# Helices against a sheet: a minibinder for a lipoprotein

A tryptophan jutted from a loop at one edge of the site, beside a run of β-strands bearing methionines, valines and scattered charges. This surface belonged to the target, a lipoprotein, and a 66-residue minibinder lay across it. All structures and outcomes here came from computation, not measurement.

Target: MSRALSSTALAVSLLAVAACGWTAWRQQQAQSPDQVLQARGLVIRDAQGQPRLILGAPVPDPAGSGKPLGPRAAPLSGVVLLGPDGAERGGYGTLDVGGEAILTLDDATGATEVFKVVANPDRGATLMVKHQNNTGAMLTSWQGEPELMFVDDSGRSFYVRPGMPSAP

Starting binder: ELNAMESVSEYANELVDEFGAPEVIANVLFEMSEYLLFEGIRPVDEEQLEEIKKIIRKMVEEKLKQ

Predicted starting complex, target first:
């Protein structure tokens, strides 16, 4: 009777040690620099615990100065940048619909994109740089033809492409 | 046939003359330009251009109400 109980206690103890060893081994493998970490998302927080960088497939809906801005027009998979107030400051990823690759930088409120690159899978690319007051430029190579558009500080827009006449 | 981006840029300048609201009209210009590029609308005929102009004017009028 007591030898049977002692043998059972030993067997349970050995199983517990093996389970701990197996768990530690699996945890060590997940930390290996040769392993690819797989996840649906990752959140990087600052010292105050605020999210500052979010990776996701897809990433969450945007916020401006700690308030929701509503759903994205299409799911974006990649990385988003957040300011300390929770406003989305930019992103880099692909749209799940259409397949565009997009890089954006936003103003401090998250309401206005001031820098944007879009690469379309079939049509080419565009680059936009502008101020919050919408002065700026858009450079495009879309469907094989380069184009440039400006808006100057008087609110006038100008369009330029190769081969345009220099005078009226 | 007309280039959509060039035509929209020229129309935006006409609207600045008409409404005097350059920041609002520039906002609409960038939004419409991105739409045309995403949809692949580059050459247009005059009928298509008039429809685009109607959309642009409506967008400007709506933003000016805000």
């Amino acid at each position: 009777m007591s030898r049977a109980l002692s043998s059972t206690a030993l067997a349970v103890s050995l199983l517990a040690v093996a389970a701990c060893g197996w768990t530690a081994w699996r945890q060590q493998q997940a930390q290996s620099p040769d392993q690819v970490l797989q996840a649906r998302g990752l959140v990087i927080r600052d010292a105050q615990g605020q999210p500052r960088l979010i990776l996701g497939a897809p990433v969450p809906d945007p916020a401006g100065s700690g308030k929701p801005l509503g759903p994205r027009a299409a799911p974006l998979s990649g990385v988003v940048l957040l300011g300390p107030d929770g406003a989305e400051r930019g992103g880099y990823g692909t749209l799940d619909v259409g397949g565009e690759a997009i890089l954006t930088l936003d103003d401090a409120t998250g309401a206005t994109e001031v820098f944007k690159v879009v690469a379309n899978p079939d049509r080419g690319a565009t680059l936009m740089v502008k101020h919050q007051n919408n002065t700026g430029a858009m450079l495009t190579s879309w469907q094989g033809e380069p184009e440039l558009m400006f808006v100057d500080d008087s609110g006038r827009s100008f369009y330029v492409r190769p081969g345009m006449p220099s005078a009226p | 046939e007309l280039n959509a981006m060039e035509s929209v840029s020229e129309y935006a300048n006409e609207l600045v003359d008409e409404f005097g609201a350059p920041e609002v009209i520039a906002n609409v210009l960038f939004e419409m330009s991105e739409y045309l590029l995403f949809e692949g609308i580059r050459p247009v005929d005059e009928e298509q251009l008039e429809e685009i102009k109607k959309i642009i004017r409506k967008m400007v009028e709506e933003k000016l109400k805000q």

Every mutation was made in the binder, on the best design so far, called the current lead. Residues numbered above 66 belong to the target.

## Charged and polar contacts

The first round changed E to K at position 34, where the glutamate on helix 2 formed a salt bridge with the target's K116. Predicted engagement was severely impaired. No reliable pose emerged, probably because attraction to K116 had become repulsion.

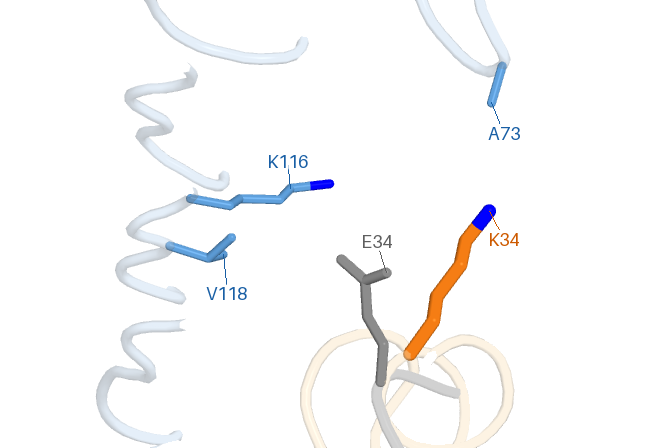
E to K at position 34 near target K116 and V118, with the old side chain gray, the new one orange and target residues blue. These views use one predicted model apiece and draw its polar contacts as dashes; the discussion ignores those that don't recur across predictions.

Round two changed E to Y at position 6 and G to R at position 40. The glutamate had packed on Y159 and paired with R161, while the loop glycine grazed R123 and Q143. Binding was predicted to weaken, and placement became uncertain. Losing the salt bridge or bringing arginine near R123 could each have been responsible.

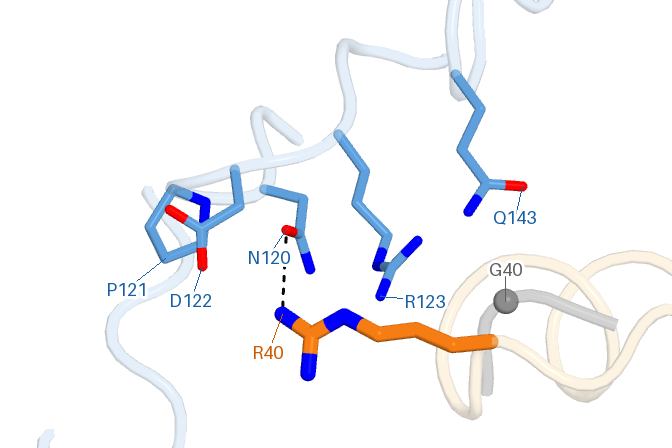
G to R at position 40, with target D122, R123 and Q143.

Round three changed N to D at position 3, a loop residue hydrogen-bonded to Y159. The modelled binder appeared to underperform the current lead and lacked a dependable pose. Aspartate cannot donate a hydrogen bond as asparagine does, and its charge may have sat poorly near E147.

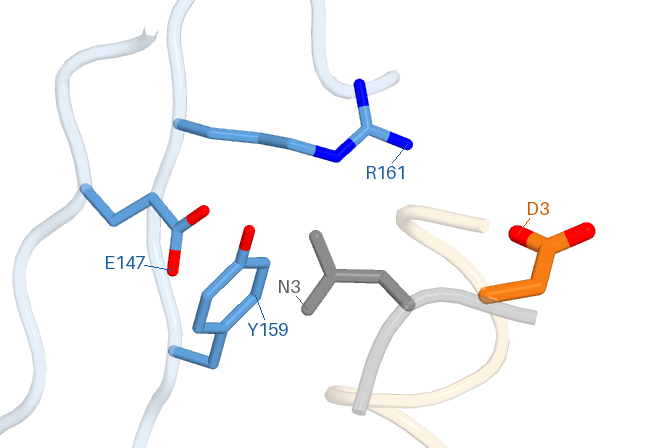
N to D at position 3, laid onto the earlier pose beside target E147, Y159 and R161.

## Helix 2 and its neighboring loop

Round four changed E to Q at position 23, S to D at position 33 and R to Y at position 42. The glutamate had rested on N133, the serine skimmed M138 and M149, and the loop arginine paired with E145 and E147. This variant was expected to trail the current lead. Q23 still touched N133, and Y42 traded the salt bridges for packing on W142 and Q143. D33 met M138 and hydrogen-bonded to Y159, but lay close to E147, a plausible source of repulsion.

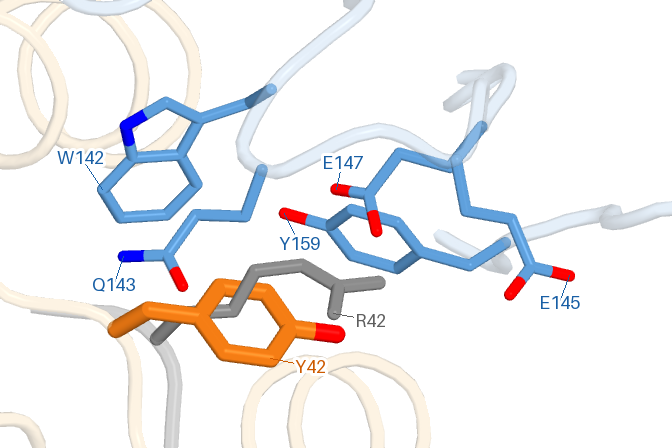
R to Y at position 42, with target W142, Q143, E145 and E147.

Round five changed P to V at position 22, A to S at position 26 and E to R at position 34. The proline had brushed S154 and G155, the alanine packed on N134 and V151, and the glutamate paired with K116. Predicted engagement fell sharply, with no trustworthy pose. As in round one, a positive charge faced K116, which may have sufficed.

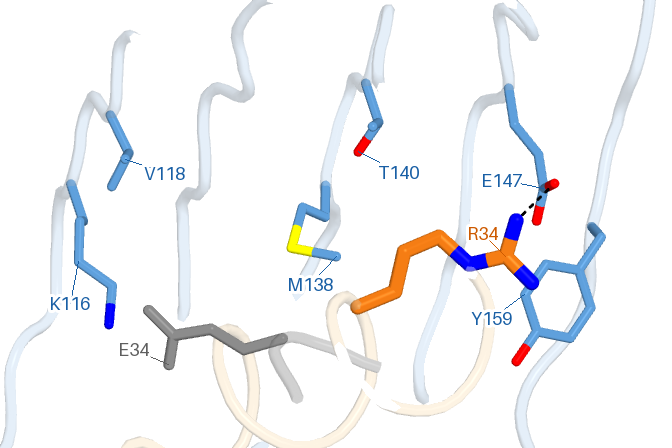
E to R at position 34, with target residues including K116 and V118.

Round six changed A to S at position 12, E to K at position 23 and F to Q at position 30. The alanine had grazed S157 and the glutamate touched N133. The phenylalanine filled a broad patch made of M128, K130, N134, G136, A137, M138, M149 and V151. Binding was predicted to weaken greatly, and no convincing pose formed. Replacing the ring with a polar amide on this largely nonpolar surface seemed the likeliest cause.

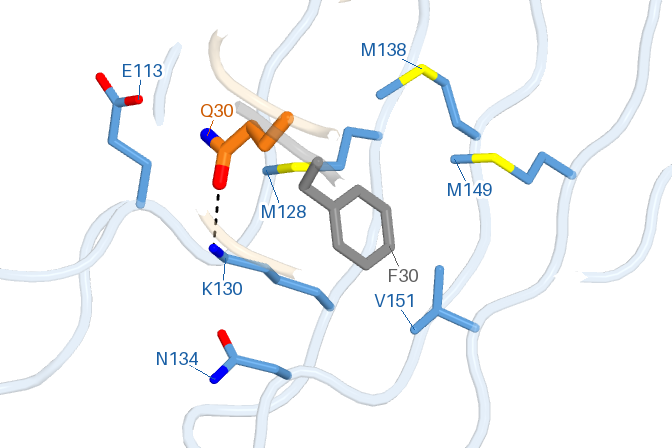
F to Q at position 30, among target M128, K130, M138, M149 and V151.

## Helix 1 along the edge of the sheet

Round seven changed V to L at position 16, where valine only just reached G155 and R156. The modelled binder appeared to outbind its parent and became the current lead. Leucine packed against both residues, its extra length presumably closing a gap, and the binder's S33 settled onto M138.

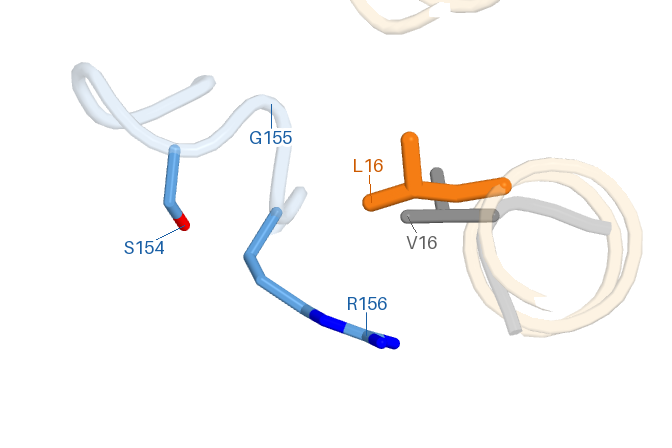
V to L at position 16, beside target S154, G155 and R156.

Round eight changed S to M at position 9 and N to D at position 13. Both original residues had hydrogen-bonded to S157, and the asparagine also engaged R156. The variant was expected to fall short of the current lead. M9 packed on S157, F158 and Y159, and D13 formed a salt bridge with R156. These gains apparently failed to repay the lost hydrogen bonds, though neither mutation was tried alone.

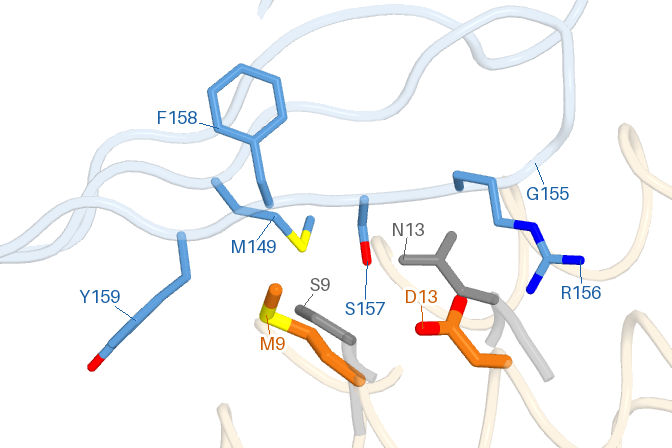
S to M at position 9 and N to D at position 13, along target R156, S157, F158 and Y159.

Round nine changed D to E at position 17, where aspartate paired with R156. Predicted engagement was preserved, and the current lead stayed in place. Glutamate made no lasting target contact, and the binder's N13 lost its backbone hydrogen bond to R156, suggesting that neither interaction contributed much.

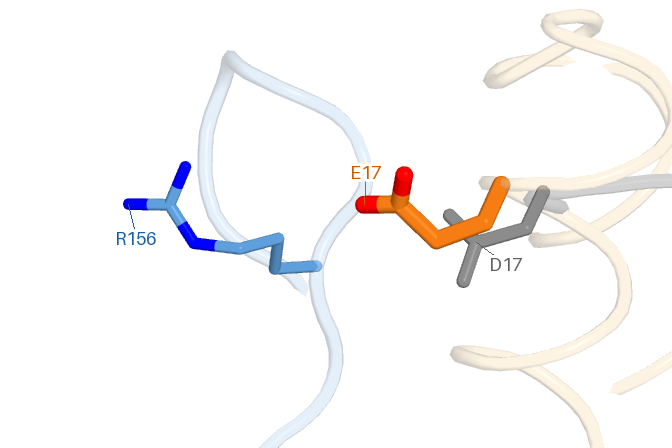
D to E at position 17, near target R156.

## The rim and the central patch

Round ten changed I to Q at position 41, a loop residue with no persistent target contact. Binding was predicted to weaken. Glutamine grazed R123, while the binder's G40 gained a backbone hydrogen bond to R123 and M5 reached E147. These contacts did not explain the loss.

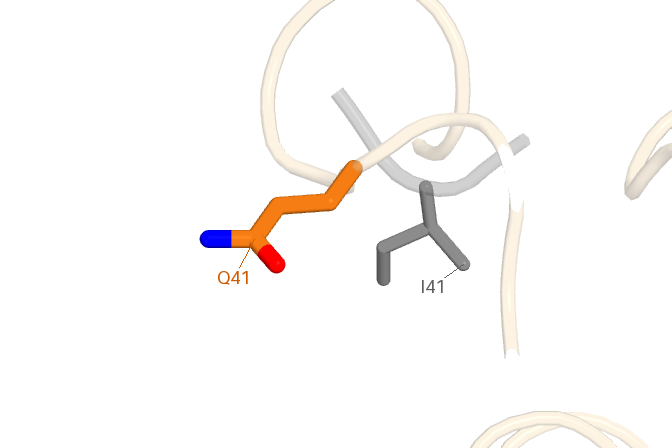
I to Q at position 41, with no target residue close enough to draw.

Round eleven changed A to S at position 12, at the fringe of S157, and F to W at position 30, on the central patch around M138. The modelled binder appeared to outbind the current lead, and both mutations were carried forward. S12 still only grazed S157. W30 kept the packing of phenylalanine and added a hydrogen bond to the backbone of N134. The indole, with its broad face and NH donor, was the likelier contributor, although it was not tested separately.

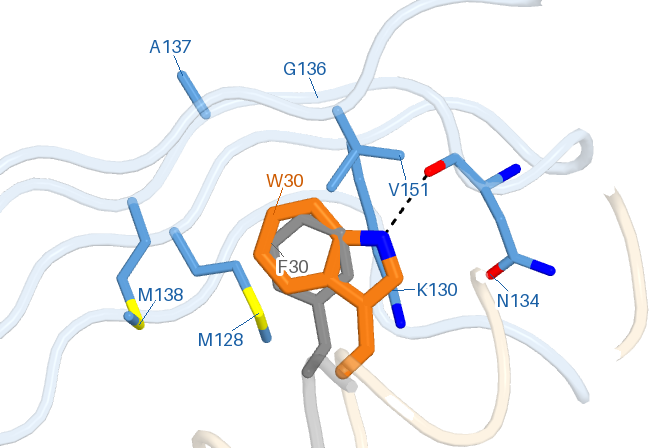
F to W at position 30, with target M128, K130, N134, M138 and V151.

Round twelve changed M to N at position 5 and G to E at position 40. The methionine had packed on M138 and Y159, and the glycine skirted R123, W142 and Q143. The variant was expected to underperform the current lead. E40 paired with R123, but N5 only brushed E147 and Y159. Lost nonpolar packing was one possible cause. Another was the loop's need for a flexible glycine, since variants with either charge there had fared worse.

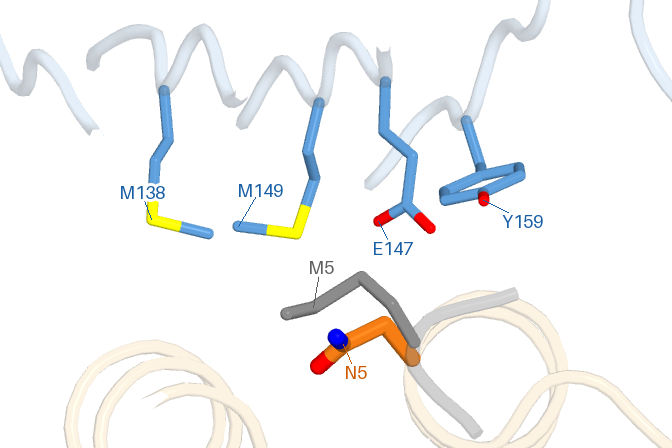
M to N at position 5, near target M138, E147, M149 and Y159.

Round thirteen changed L to W at position 16, W to D at position 30 and S to L at position 33. The old residues had packed on G155 and R156, the central patch, and M138, respectively. Predicted engagement was badly impaired, leaving no credible pose. A small charged residue in place of the central ring was the chief suspect, echoing round six, though the bulkier substitutions might also have crowded the interface.

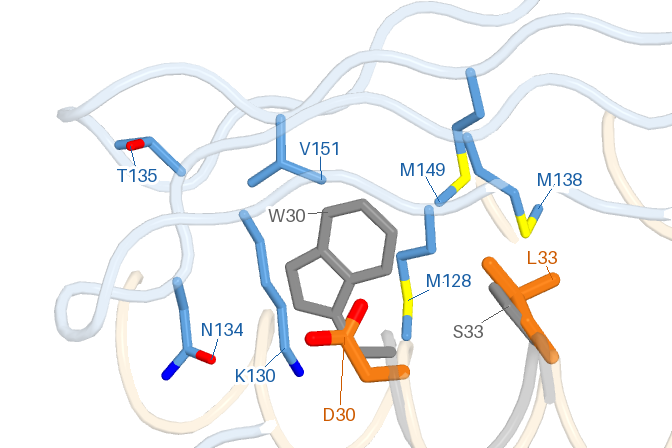
W to D at position 30 and S to L at position 33, laid onto the earlier pose near target M128, M138 and M149.

Round fourteen changed L to S at position 16 and R to W at position 42, replacing the leucine on G155 and R156 and the arginine paired with E145 and E147. Binding was predicted to weaken. W42 packed on W142 and Q143 and hydrogen-bonded to E147, while S16 made only glancing contact with S154 and R156. Reopening the gap at position 16 plausibly mattered, and the lost salt bridges may have too.

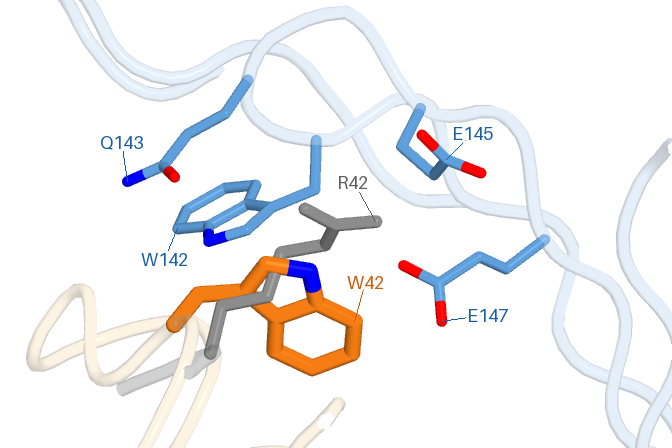
R to W at position 42, with target W142, Q143, E145 and E147.

## The methionine surface and its borders

Round fifteen changed S to V at position 9, S to M at position 33 and F to Y at position 38. S9 had hydrogen-bonded to S157, S33 touched M138, and F38 packed on E100 and V118 while its backbone bonded to R123. The modelled binder appeared to outbind the current lead and replaced it. V9 packed on M149, S157, F158 and Y159, M33 spanned M138 and M149, and Y38 hydrogen-bonded to K116 while resting on V118. The binder's M5 also spread onto T140, E147 and M149, whereas R42 lost its salt bridges. Fuller nonpolar coverage probably helped, but the credit could not be divided.

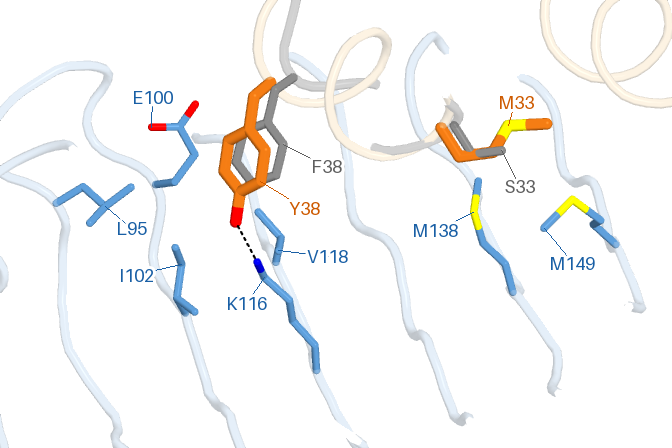
F to Y at position 38 and S to M at position 33, with target K116, V118, M138 and M149.

Round sixteen changed L to V at position 16, F to Y at position 19 and W to F at position 30. The leucine had packed on G155 and R156, the phenylalanine had no steady target contact, and the tryptophan covered the patch and bonded to N134. The variant was expected to lag behind the current lead. Y19 stayed off the target, V16 receded, and F30 lacked the hydrogen bond, consistent with both larger residues having been useful.

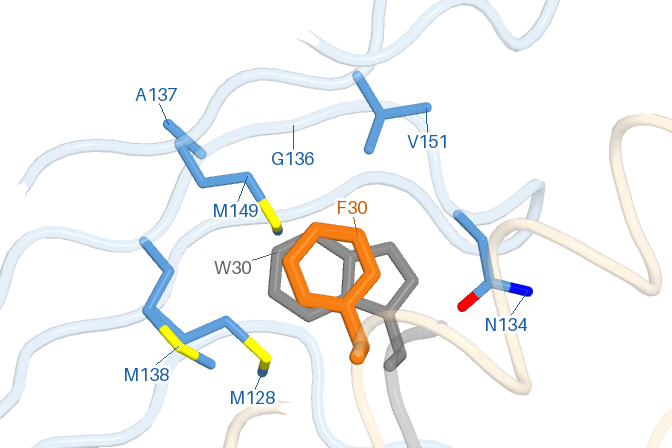
W to F at position 30, among target M128, N134, M138, M149 and V151.

Round seventeen changed L to K at position 29, where the helix 2 leucine packed on M149. Predicted engagement was severely impaired. Lysine hydrogen-bonded to S157 and the backbone of G155, while the binder's N13 lost a bond to S157 and Y38 left K116. The new bonds probably could not offset placing a charge in a nonpolar contact.

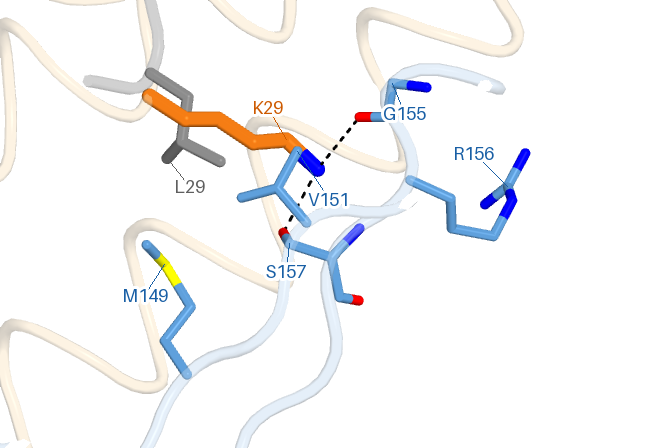
L to K at position 29, with target M149, V151, G155 and S157.

## What the site favored

The design from round fifteen was the best overall, with a confidently modelled interface and predicted binding far better than the start. It carried the new residues V9, S12, L16, W30, M33 and Y38.

Final binder: ELNAMESVVEYSNELLDEFGAPEVIANVLWEMMEYLLYEGIRPVDEEQLEEIKKIIRKMVEEKLKQ

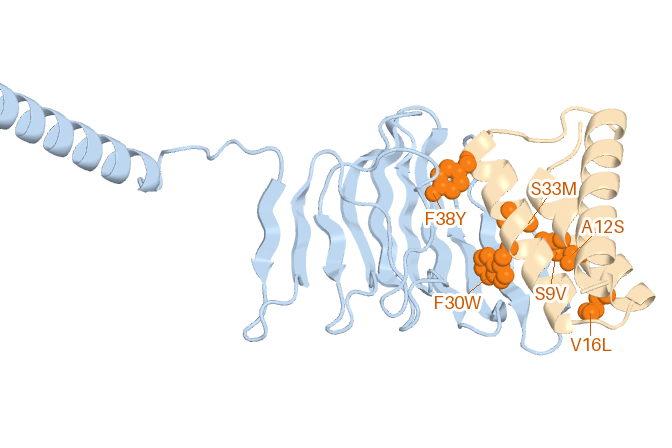
The final complex, with the target pale blue, the binder pale orange and side chains that differ from the start as orange spheres.

The predictions favored a nonpolar core over the target's M128, M138, M149 and V151. On the binder, this meant a large aromatic at position 30, preferably a tryptophan able to bond to N134, and leucine at 29. Methionines at 5 and 33 and valine at 9 extended that core, although their support came from combined mutations. Leucine at 16 suited G155 and R156.

Around the core, the models favored glutamate at 34 facing K116 and a neutral asparagine at 3. The best design also held tyrosine at 38 beside K116, asparagine at 13 on S157, glutamate at 6 against R161, and the loop's G40 and I41. The salt bridges from positions 17 and 42 appeared dispensable. The predictions argued most strongly against a positive charge at 34, a charge at 29, and polar or charged replacements for the ring at 30.